# Substitutions in a minibinder against an Enterococcus AAA family ATPase

The target was an AAA family ATPase from Enterococcus, possibly a single domain of it.

Target sequence: MVYTFFSGVHGVGKTTLMSRLKKNKEIKCFSASDLIRNSGKSIIKNQKFTSDIDENQLLLKQELLKIADKDQRIFLDGHFCLLNKEGNIENISFLTFEGTQLEKIVFLEENPVVICQRLFDRDGKKYDLEVIREFQKAEKLQAFKFSEENDIPIFVYNNESNFEELMLFVF

Starting minibinder: GPGPNDVAVPNLMIYLGRGWWLQLIIYQSRSDPTRYVYEWYLLPEPDASGSEARYRRRAEALAERIFARLIKMKREEQ

Predicted starting complex, target first:
Amino acid sequence: MVYTFFSGVHGVGKTTLMSRLKKNKEIKCFSASDLIRNSGKSIIKNQKFTSDIDENQLLLKQELLKIADKDQRIFLDGHFCLLNKEGNIENISFLTFEGTQLEKIVFLEENPVVICQRLFDRDGKKYDLEVIREFQKAEKLQAFKFSEENDIPIFVYNNESNFEELMLFVF
Amino acid sequence: GPGPNDVAVPNLMIYLGRGWWLQLIIYQSRSDPTRYVYEWYLLPEPDASGSEARYRRRAEALAERIFARLIKMKREEQ
């Protein structure tokens, strides 16, 4: 079985969308962070990826390979980029996802001003608008690059699209 | 193609890679609301690359899968 990758920065509305999608009992939704957190914490010791992939990425890949064998429609809440402690954007290695049967990408996009407001409402602190703008731009660039390198279609979900169109794409 | 009284239901834009897009337009017949038709287009960006024939086959296959899914969903609603 294959899975659909839901890409988008924090504050873009992925949680609300995934909650809406979970109402369909034929699908299973996972988040990358939950897969890592709930894993057995065991890394495969044949460290062929260690120079290019950190431990969390190796754990995530192991868990993605396990879910790819399931006989259900799977949606993954994931990211192609991370914001590190220094505030710099770091790309997740594409090796994390290659071979895991990622079938299609949904990229969630939103006005950075709206994203900042949602994050303020959630966290109680102000986020730098230009950092959020650059982070969404970087996430989108990586999603499209992965799509090009792996022949994976992308649907961009934003204010110009609707839920019915999304449902037609993902099912 | 669709007639002047057919109503466009969704208009999906899907990126296929290397500058190629699929535009899928689905119409519902006004004279027989149980009937749907579709048309699709392969749209290049100015810098699109790779085999057009390959992307055309991918676009056609994807359009057919999405349309079949719509028909199944509409049948289940009835």
């Amino acid at each position: 079985m294959v899975y659909t990758f839901f890409s988008g920065v924090h504050g873009v509305g992925k949680t609300t969308l995934m909650s809406r999608l979970k109402k369909n009992k034929e699908i299973k939704c996972f988040s990358a962070s939950d897969l890592i957190r709930n894993s057995g914490k065991s890394i495969i010791k044949n460290q062929k990826f260690t120079s290019d992939i950190d431990e969390n990425q190796l754990l995530l890949k192991q868990e993605l390979l396990k879910i790819a064998d399931k006989d259900q429609r799977i949606f993954l809440d994931g990211h192609f980029c991370l914001l590190n402690k220094e505030g710099n954007i770091e790309n997740i290695s594409f090796l994390t996802f290659e071979g895991t049967q990622l079938e299609k990408i949904v990229f969630l996009e939103e006005n950075p001003v709206v994203i900042c407001q949602r994050l303020f409402d959630r966290d109680g602190k102000k986020y730098d608008l230009e950092v959020i703008r650059e982070f969404q731009k970087a996430e989108k660039l990586q999603a499209f690059k992965f799509s090009e390198e792996n022949d994976i279609p992308i649907f961009v979900y934003n204010n110009e699209s609707n839920f019915e169109e999304l449902m037609l794409f993902v099912f | 193609g669709p007639g002047p009284n057919d109503v466009a239901v969704p208009n999906l834009m899907i990126y296929l890679g290397r500058g190629w897009w699929l535009q899928l337009i689905i119409y519902q017949s006004r004279s027989d609301p149980t009937r749907y038709v579709y048309e699709w287009y392969l749209l290049p960006e100015p810098d699109a690359s790779g085999s057009e024939a390959r992307y055309r086959r991918r676009a056609e296959a994807l359009a057919e899968r999405i349309f079949a899914r719509l028909i199944k969903m509409k049948r289940e609603e009835q």

All structures and effects on binding described here were predicted by computation, and none was measured.

## 1. M13R

M13R was predicted to leave binding essentially unchanged from the starting design. In the binder's first strand, M13 only grazed target I154 and F155, and arginine did the same. Binder L12 gained packing against target F155, with no evident benefit. Such a marginal contact plausibly left room to exchange a hydrophobic side chain for a charged one. The starting design remained the running best.

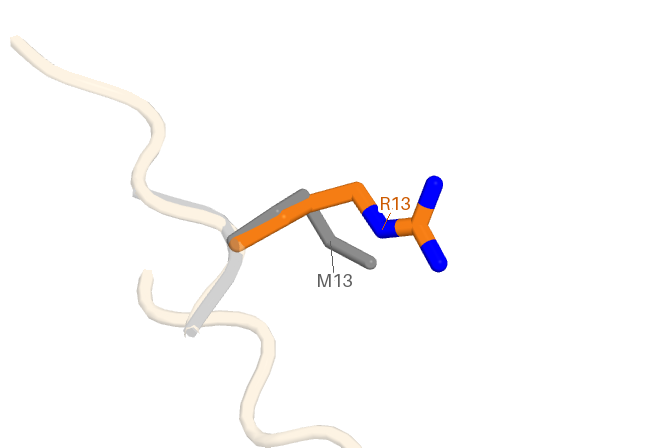
M13R is shown with the old side chain in gray and the new one in orange, while target residues, blue in the close-ups, are too distant to be drawn here. Here and below, any dashes link polar atoms that lie close in one sampled model; only those that persist from model to model count as bonds in the text.

## 2. V9L

The V9L mutant was predicted to bind far worse than the running best. V9, in the binder's first strand, had made only a glancing contact with target E164, yet with leucine the complex could not be modelled reliably. That contact did not explain so large a loss. One possibility was that the strand depended on valine, whose β-branched side chain favors extended backbones. V9 was retained.

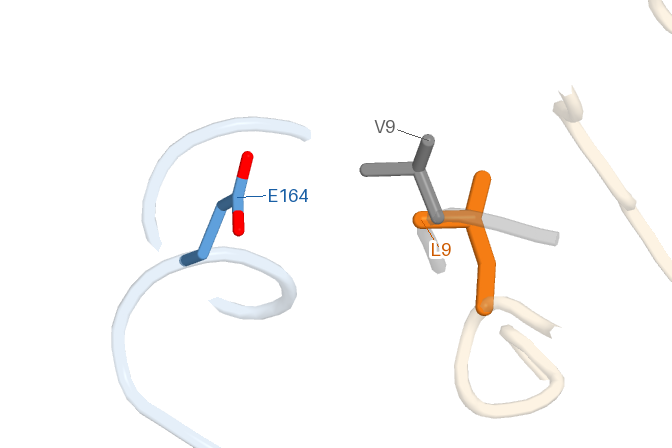
V9L is shown near target E164, with the mutant superimposed on the earlier design's pose.

## 3. R58L

Predicted affinity was far lower with R58L. From the binder's helix, R58 had packed against target D151, formed a salt bridge with its carboxylate and donated a hydrogen bond to its backbone. The mutant yielded no dependable binding pose. Leucine can form neither polar interaction, and its short, branched side chain may also have fitted poorly beside this acidic loop. The substitution was discarded.

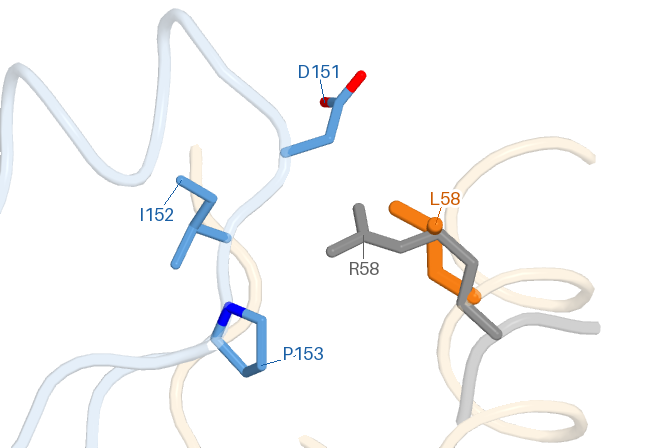
R58L is shown with target D151, I152 and P153.

## 4. P10G+L24A

P10G+L24A was predicted to bind far better and became the running best. In the binder's first strand, P10 had rested against target L168, whereas G10 only brushed target E165. Position 24, in the second strand, had no persistent target contact as leucine or alanine.

Nearby, binder N11 gained a backbone hydrogen bond to target E165, and binder L12 gained packing against target F155. Binder R65 also approached the like-charged target K104, a possible cost. Removing the rigid proline may have let the strand settle more closely against the target, but neither substitution was tried alone, so the gain could be credited only to the pair.

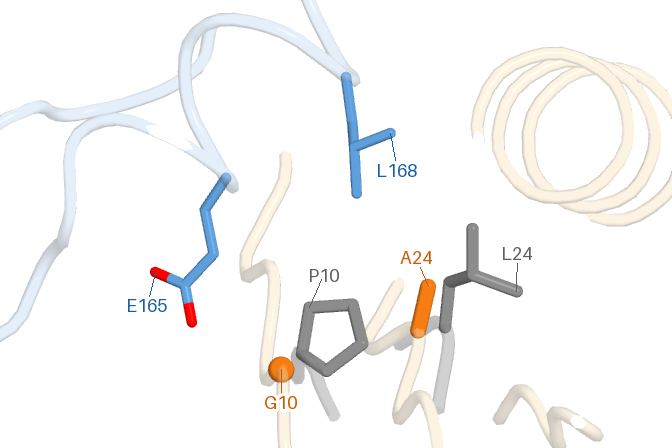
P10G+L24A is shown with target E165 and L168.

## 5. N11Y

N11Y was predicted to be harmful. The backbone hydrogen bond from this first-strand position to target E165 survived, as it could without the asparagine side chain. Binder Y15 gained packing against target S147 and binder Y55 gained a hydrogen bond to target D151, but binder L12 lost its packing against target L168. The bulky ring may have shifted the strand, trading a valuable hydrophobic contact for less useful ones. N11 was kept.

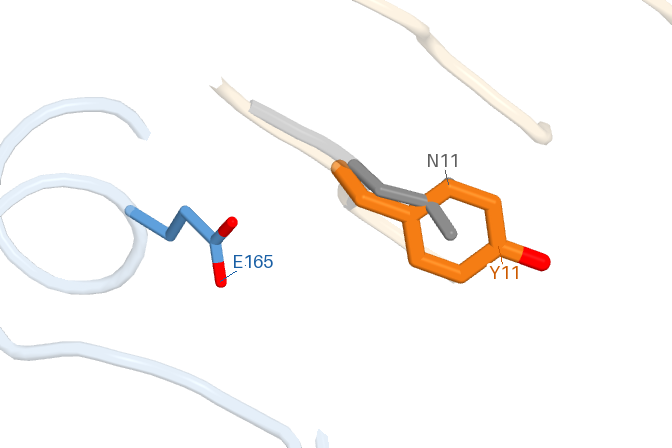
N11Y is shown with target E165.

## 6. L16G+L62V

With L16G+L62V, the binder was predicted to bind much worse. L16, in the first strand, had lightly touched target S147 and P153, while L62, in the helix, had packed against P153. No reliable arrangement of the complex emerged for the mutant. Shrinking both leucines probably removed hydrophobic cover from the target proline, and glycine may also have loosened the strand. Their separate effects were unresolved, and neither substitution was carried forward.

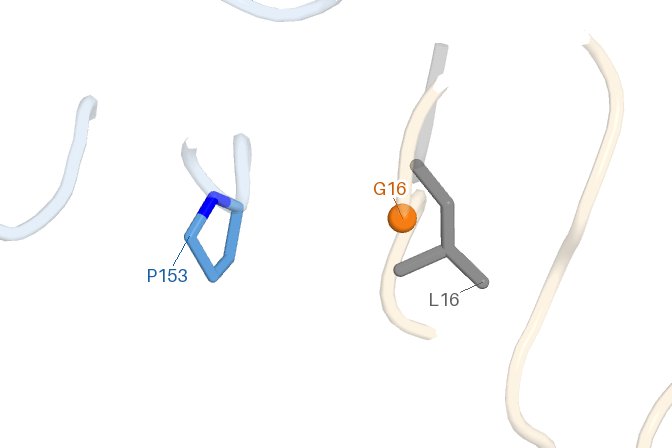
L16G is shown with target P153.

## 7. Y15L+L16H

Y15L+L16H was also predicted to be very harmful. Binder Y15 had packed against target F144 and I154 and shared a backbone-to-backbone hydrogen bond with I154, while its strand neighbor L16 had skimmed target S147 and P153. The mutant could not be placed on the target with confidence. Leucine could in principle preserve the backbone bond, so the lost aromatic surface at 15, the more polar histidine at 16, or both may have been responsible. The running best was unchanged.

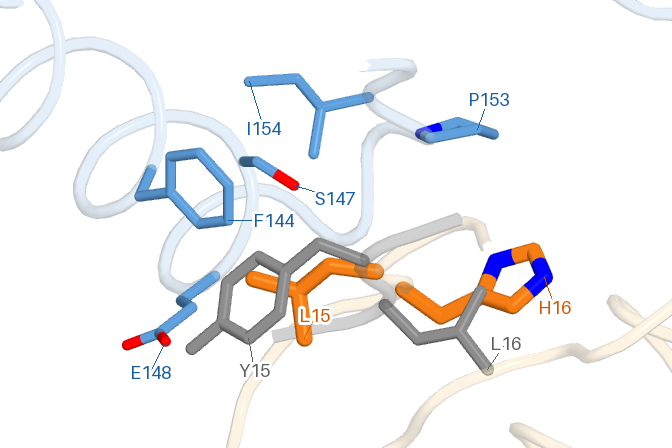
Y15L+L16H is shown with target F144, S147, E148, P153 and I154.

## 8. L12E

Predicted affinity was much lower for L12E. From the binder's first strand, L12 had packed against target F155, E165 and L168, and the mutant had no trustworthy pose. Glutamate would bring a charge into largely hydrophobic surroundings, next to an acidic target residue. The cost of shedding water, together with charge repulsion, offered a likely explanation. L12 was retained.

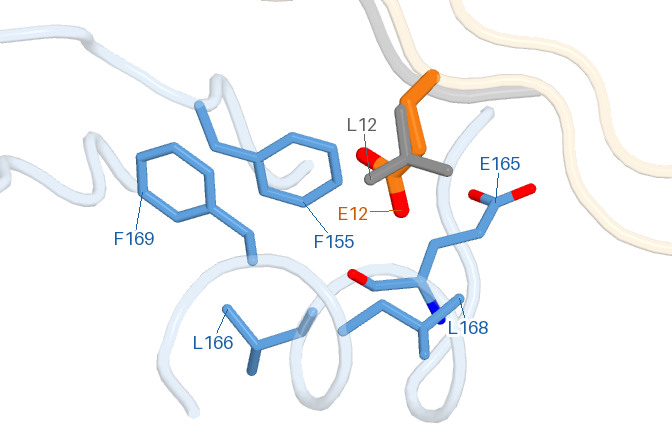
L12E is shown with target F155, E165, L166, L168 and F169, with the mutant superimposed on the earlier design's pose.

## 9. L70F

L70F was predicted to be harmless, though no real improvement. Phenylalanine at this position in the binder's helix packed against target L168 as leucine had, and binder L12 added packing against target F169. The site appeared to accept either hydrophobic side chain without rewarding the larger one. The running best kept L70.

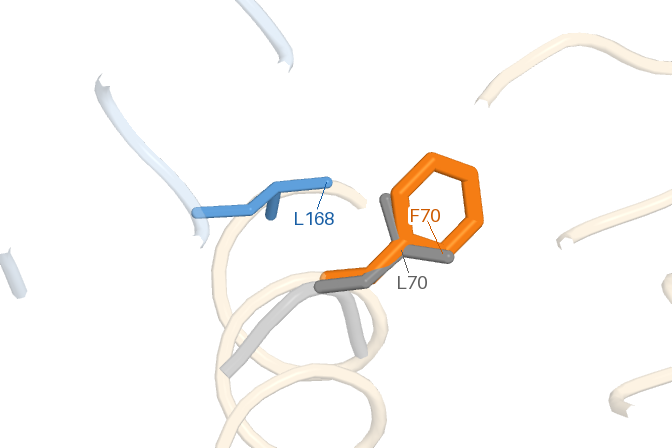
L70F is shown with target L168.

## 10. N11Y+K74E

The N11Y+K74E mutant was predicted to bind far worse and was set aside. Binder N11 had formed the backbone hydrogen bond to target E165, and K74, in the binder's helix, had formed a salt bridge with target E164. The mutant's binding mode could not be predicted with confidence. Because N11Y alone had done less damage on the same background, K74E probably added to the loss by replacing attraction to E164 with repulsion.

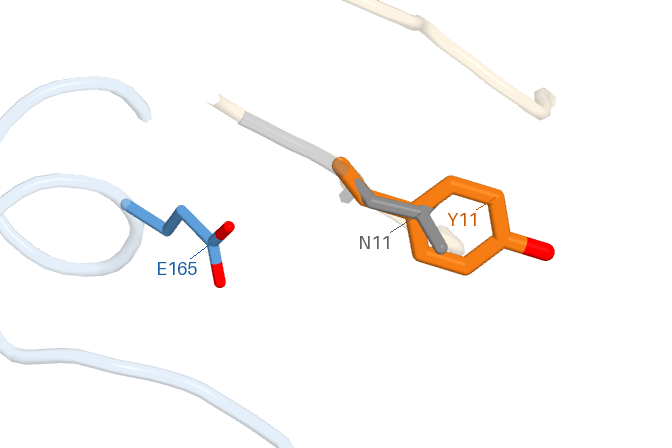
N11Y is shown with target E165.

## 11. R69Q

Predicted affinity was higher with R69Q, which was carried into the running best. In the binder's helix, R69 had packed against target F171 and hydrogen-bonded to its backbone, but it lay close to the positive charges of target R73 and K104. Glutamine lost the hydrogen bond, kept the F171 packing and added packing against target L168. Relief of charge repulsion, along with the new contact, apparently outweighed the lost bond.

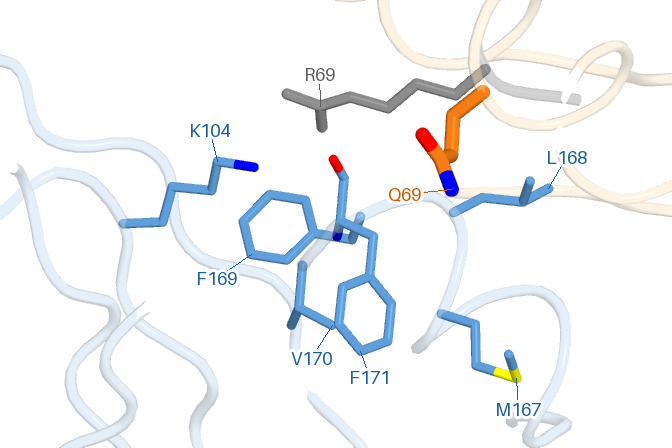
R69Q is shown with target K104, M167, L168, F169, V170 and F171.

## 12. M13K

M13K was predicted to be helpful and joined the running best. Like methionine, lysine at this first-strand position only grazed target I154 and F155, so the contacts did not account for the gain. Positive charge alone was not an established explanation either, since arginine here had made little difference, although that was in the starting design.

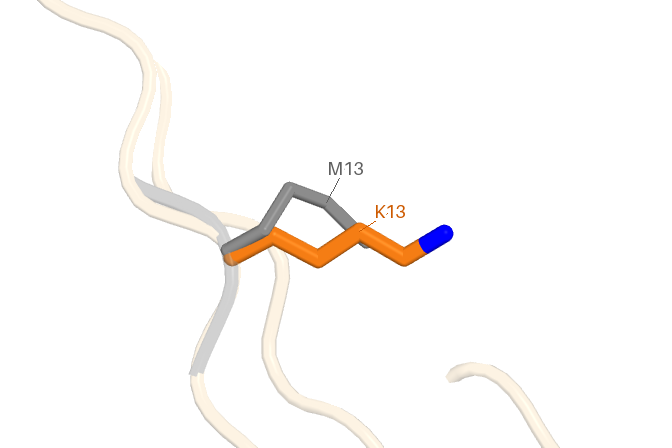
M13K is shown, with no target residue near enough to be drawn.

## 13. R58N+Q69W

R58N+Q69W, both in the binder's helix, was predicted to bind much worse and was not kept. N58 had no lasting target contact, giving up the salt bridge, hydrogen bond and packing that R58 had made with target D151. W69 still packed against target L168 and F171 and also reached target K25.

Binder R18 gained packing against target E148, but binder M73 lost its packing against target M167, and the salt bridge from binder K74 to target E164 disappeared. Asparagine may have been too short, or the large tryptophan may have displaced the end of the helix; the mutant could not distinguish these explanations.

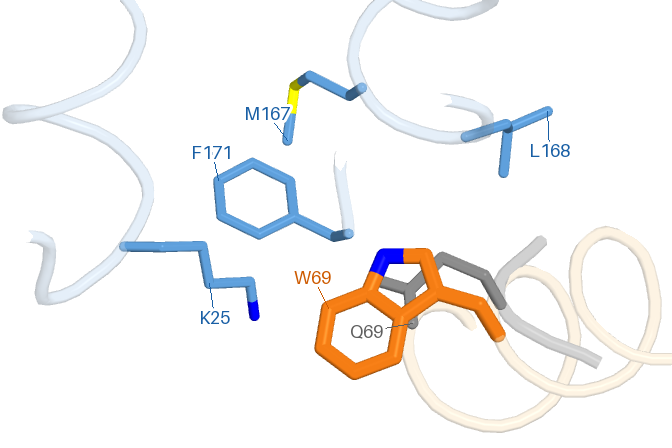
Q69W is shown with target K25, M167, L168 and F171.

## 14. R58M

R58M was predicted to bind about as well as the running best, which kept R58. Methionine only lightly touched target D151 and made neither of arginine's polar interactions. The salt bridge therefore seemed dispensable in this background. Methionine shares arginine's long, flexible, unbranched stem, which might explain why it was tolerated when leucine was not, although R58L had been tried in the starting design.

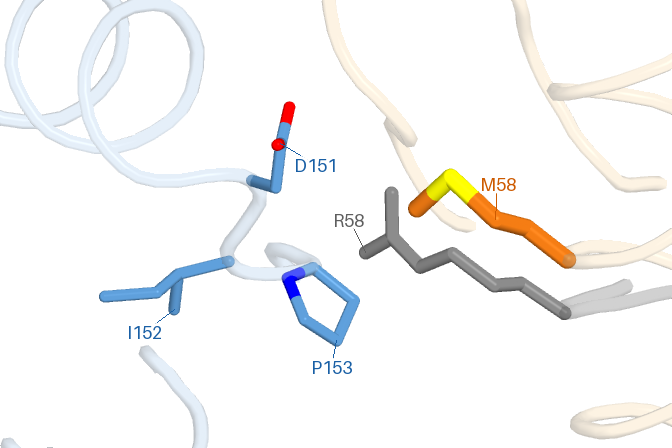
R58M is shown with target D151, I152 and P153.

## 15. L16R

For L16R, predicted affinity was far lower, and the substitution was dropped. Binder L16 had lightly touched target S147 and P153, while arginine brushed only P153. Binder R18 gained packing against target E148, but binder R65 lost a salt bridge with target E103. These changes only partly explained the loss. Every mutant that replaced L16 fared poorly, suggesting that the leucine supported the binder's own packing or the position of its strand.

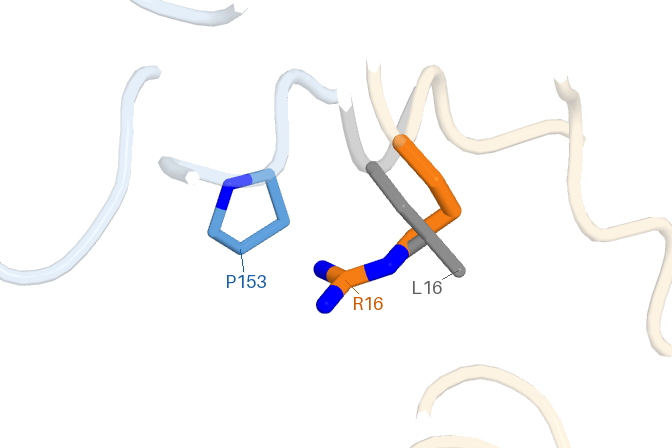
L16R is shown with target P153.

## The best design and what the predictions favor

The best design carried P10G+M13K+L24A+R69Q. It was predicted to bind far better than the starting design, and its interface was modelled with confidence.

Final minibinder: GPGPNDVAVGNLKIYLGRGWWLQAIIYQSRSDPTRYVYEWYLLPEPDASGSEARYRRRAEALAERIFAQLIKMKREEQ

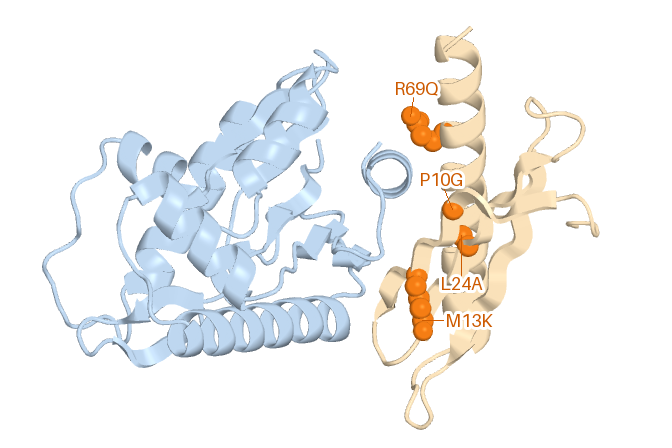
The final complex is shown with the target in pale blue, the binder in pale orange and side chains that differ from the start as orange spheres.

The predictions favor a binder whose first strand and helix together cover the target's hydrophobic surface. In the final model, binder L12 packed against target F155, E165 and L168, and binder I14 against target P153 and F169. The binder's aromatic Y15 and W21 met target F144, while its I66, Q69 and L70 surrounded target L168 and its M73 met target M167. Backbone hydrogen bonds joined binder N11 to target E165 and binder Y15 to target I154. Of these side chains, only those at 11, 12, 15, 69 and 70 were varied.

At the polar margins, binder R54 and R58 paired with target D151, binder R65 with target E103, and binder K74 with target E164. The predictions favor a long, flexible side chain at binder position 58, neutral glutamine at 69 near the target's basic R73 and K104, lysine at 13, and G10 together with A24. Leucine and phenylalanine both suit position 70. The predictions disfavor an acidic residue at 12 and probably at 74, charge at 16, tyrosine at 11, and leucine at 9 or 58. V9 and L16 appear worth preserving even though they made little contact with the target.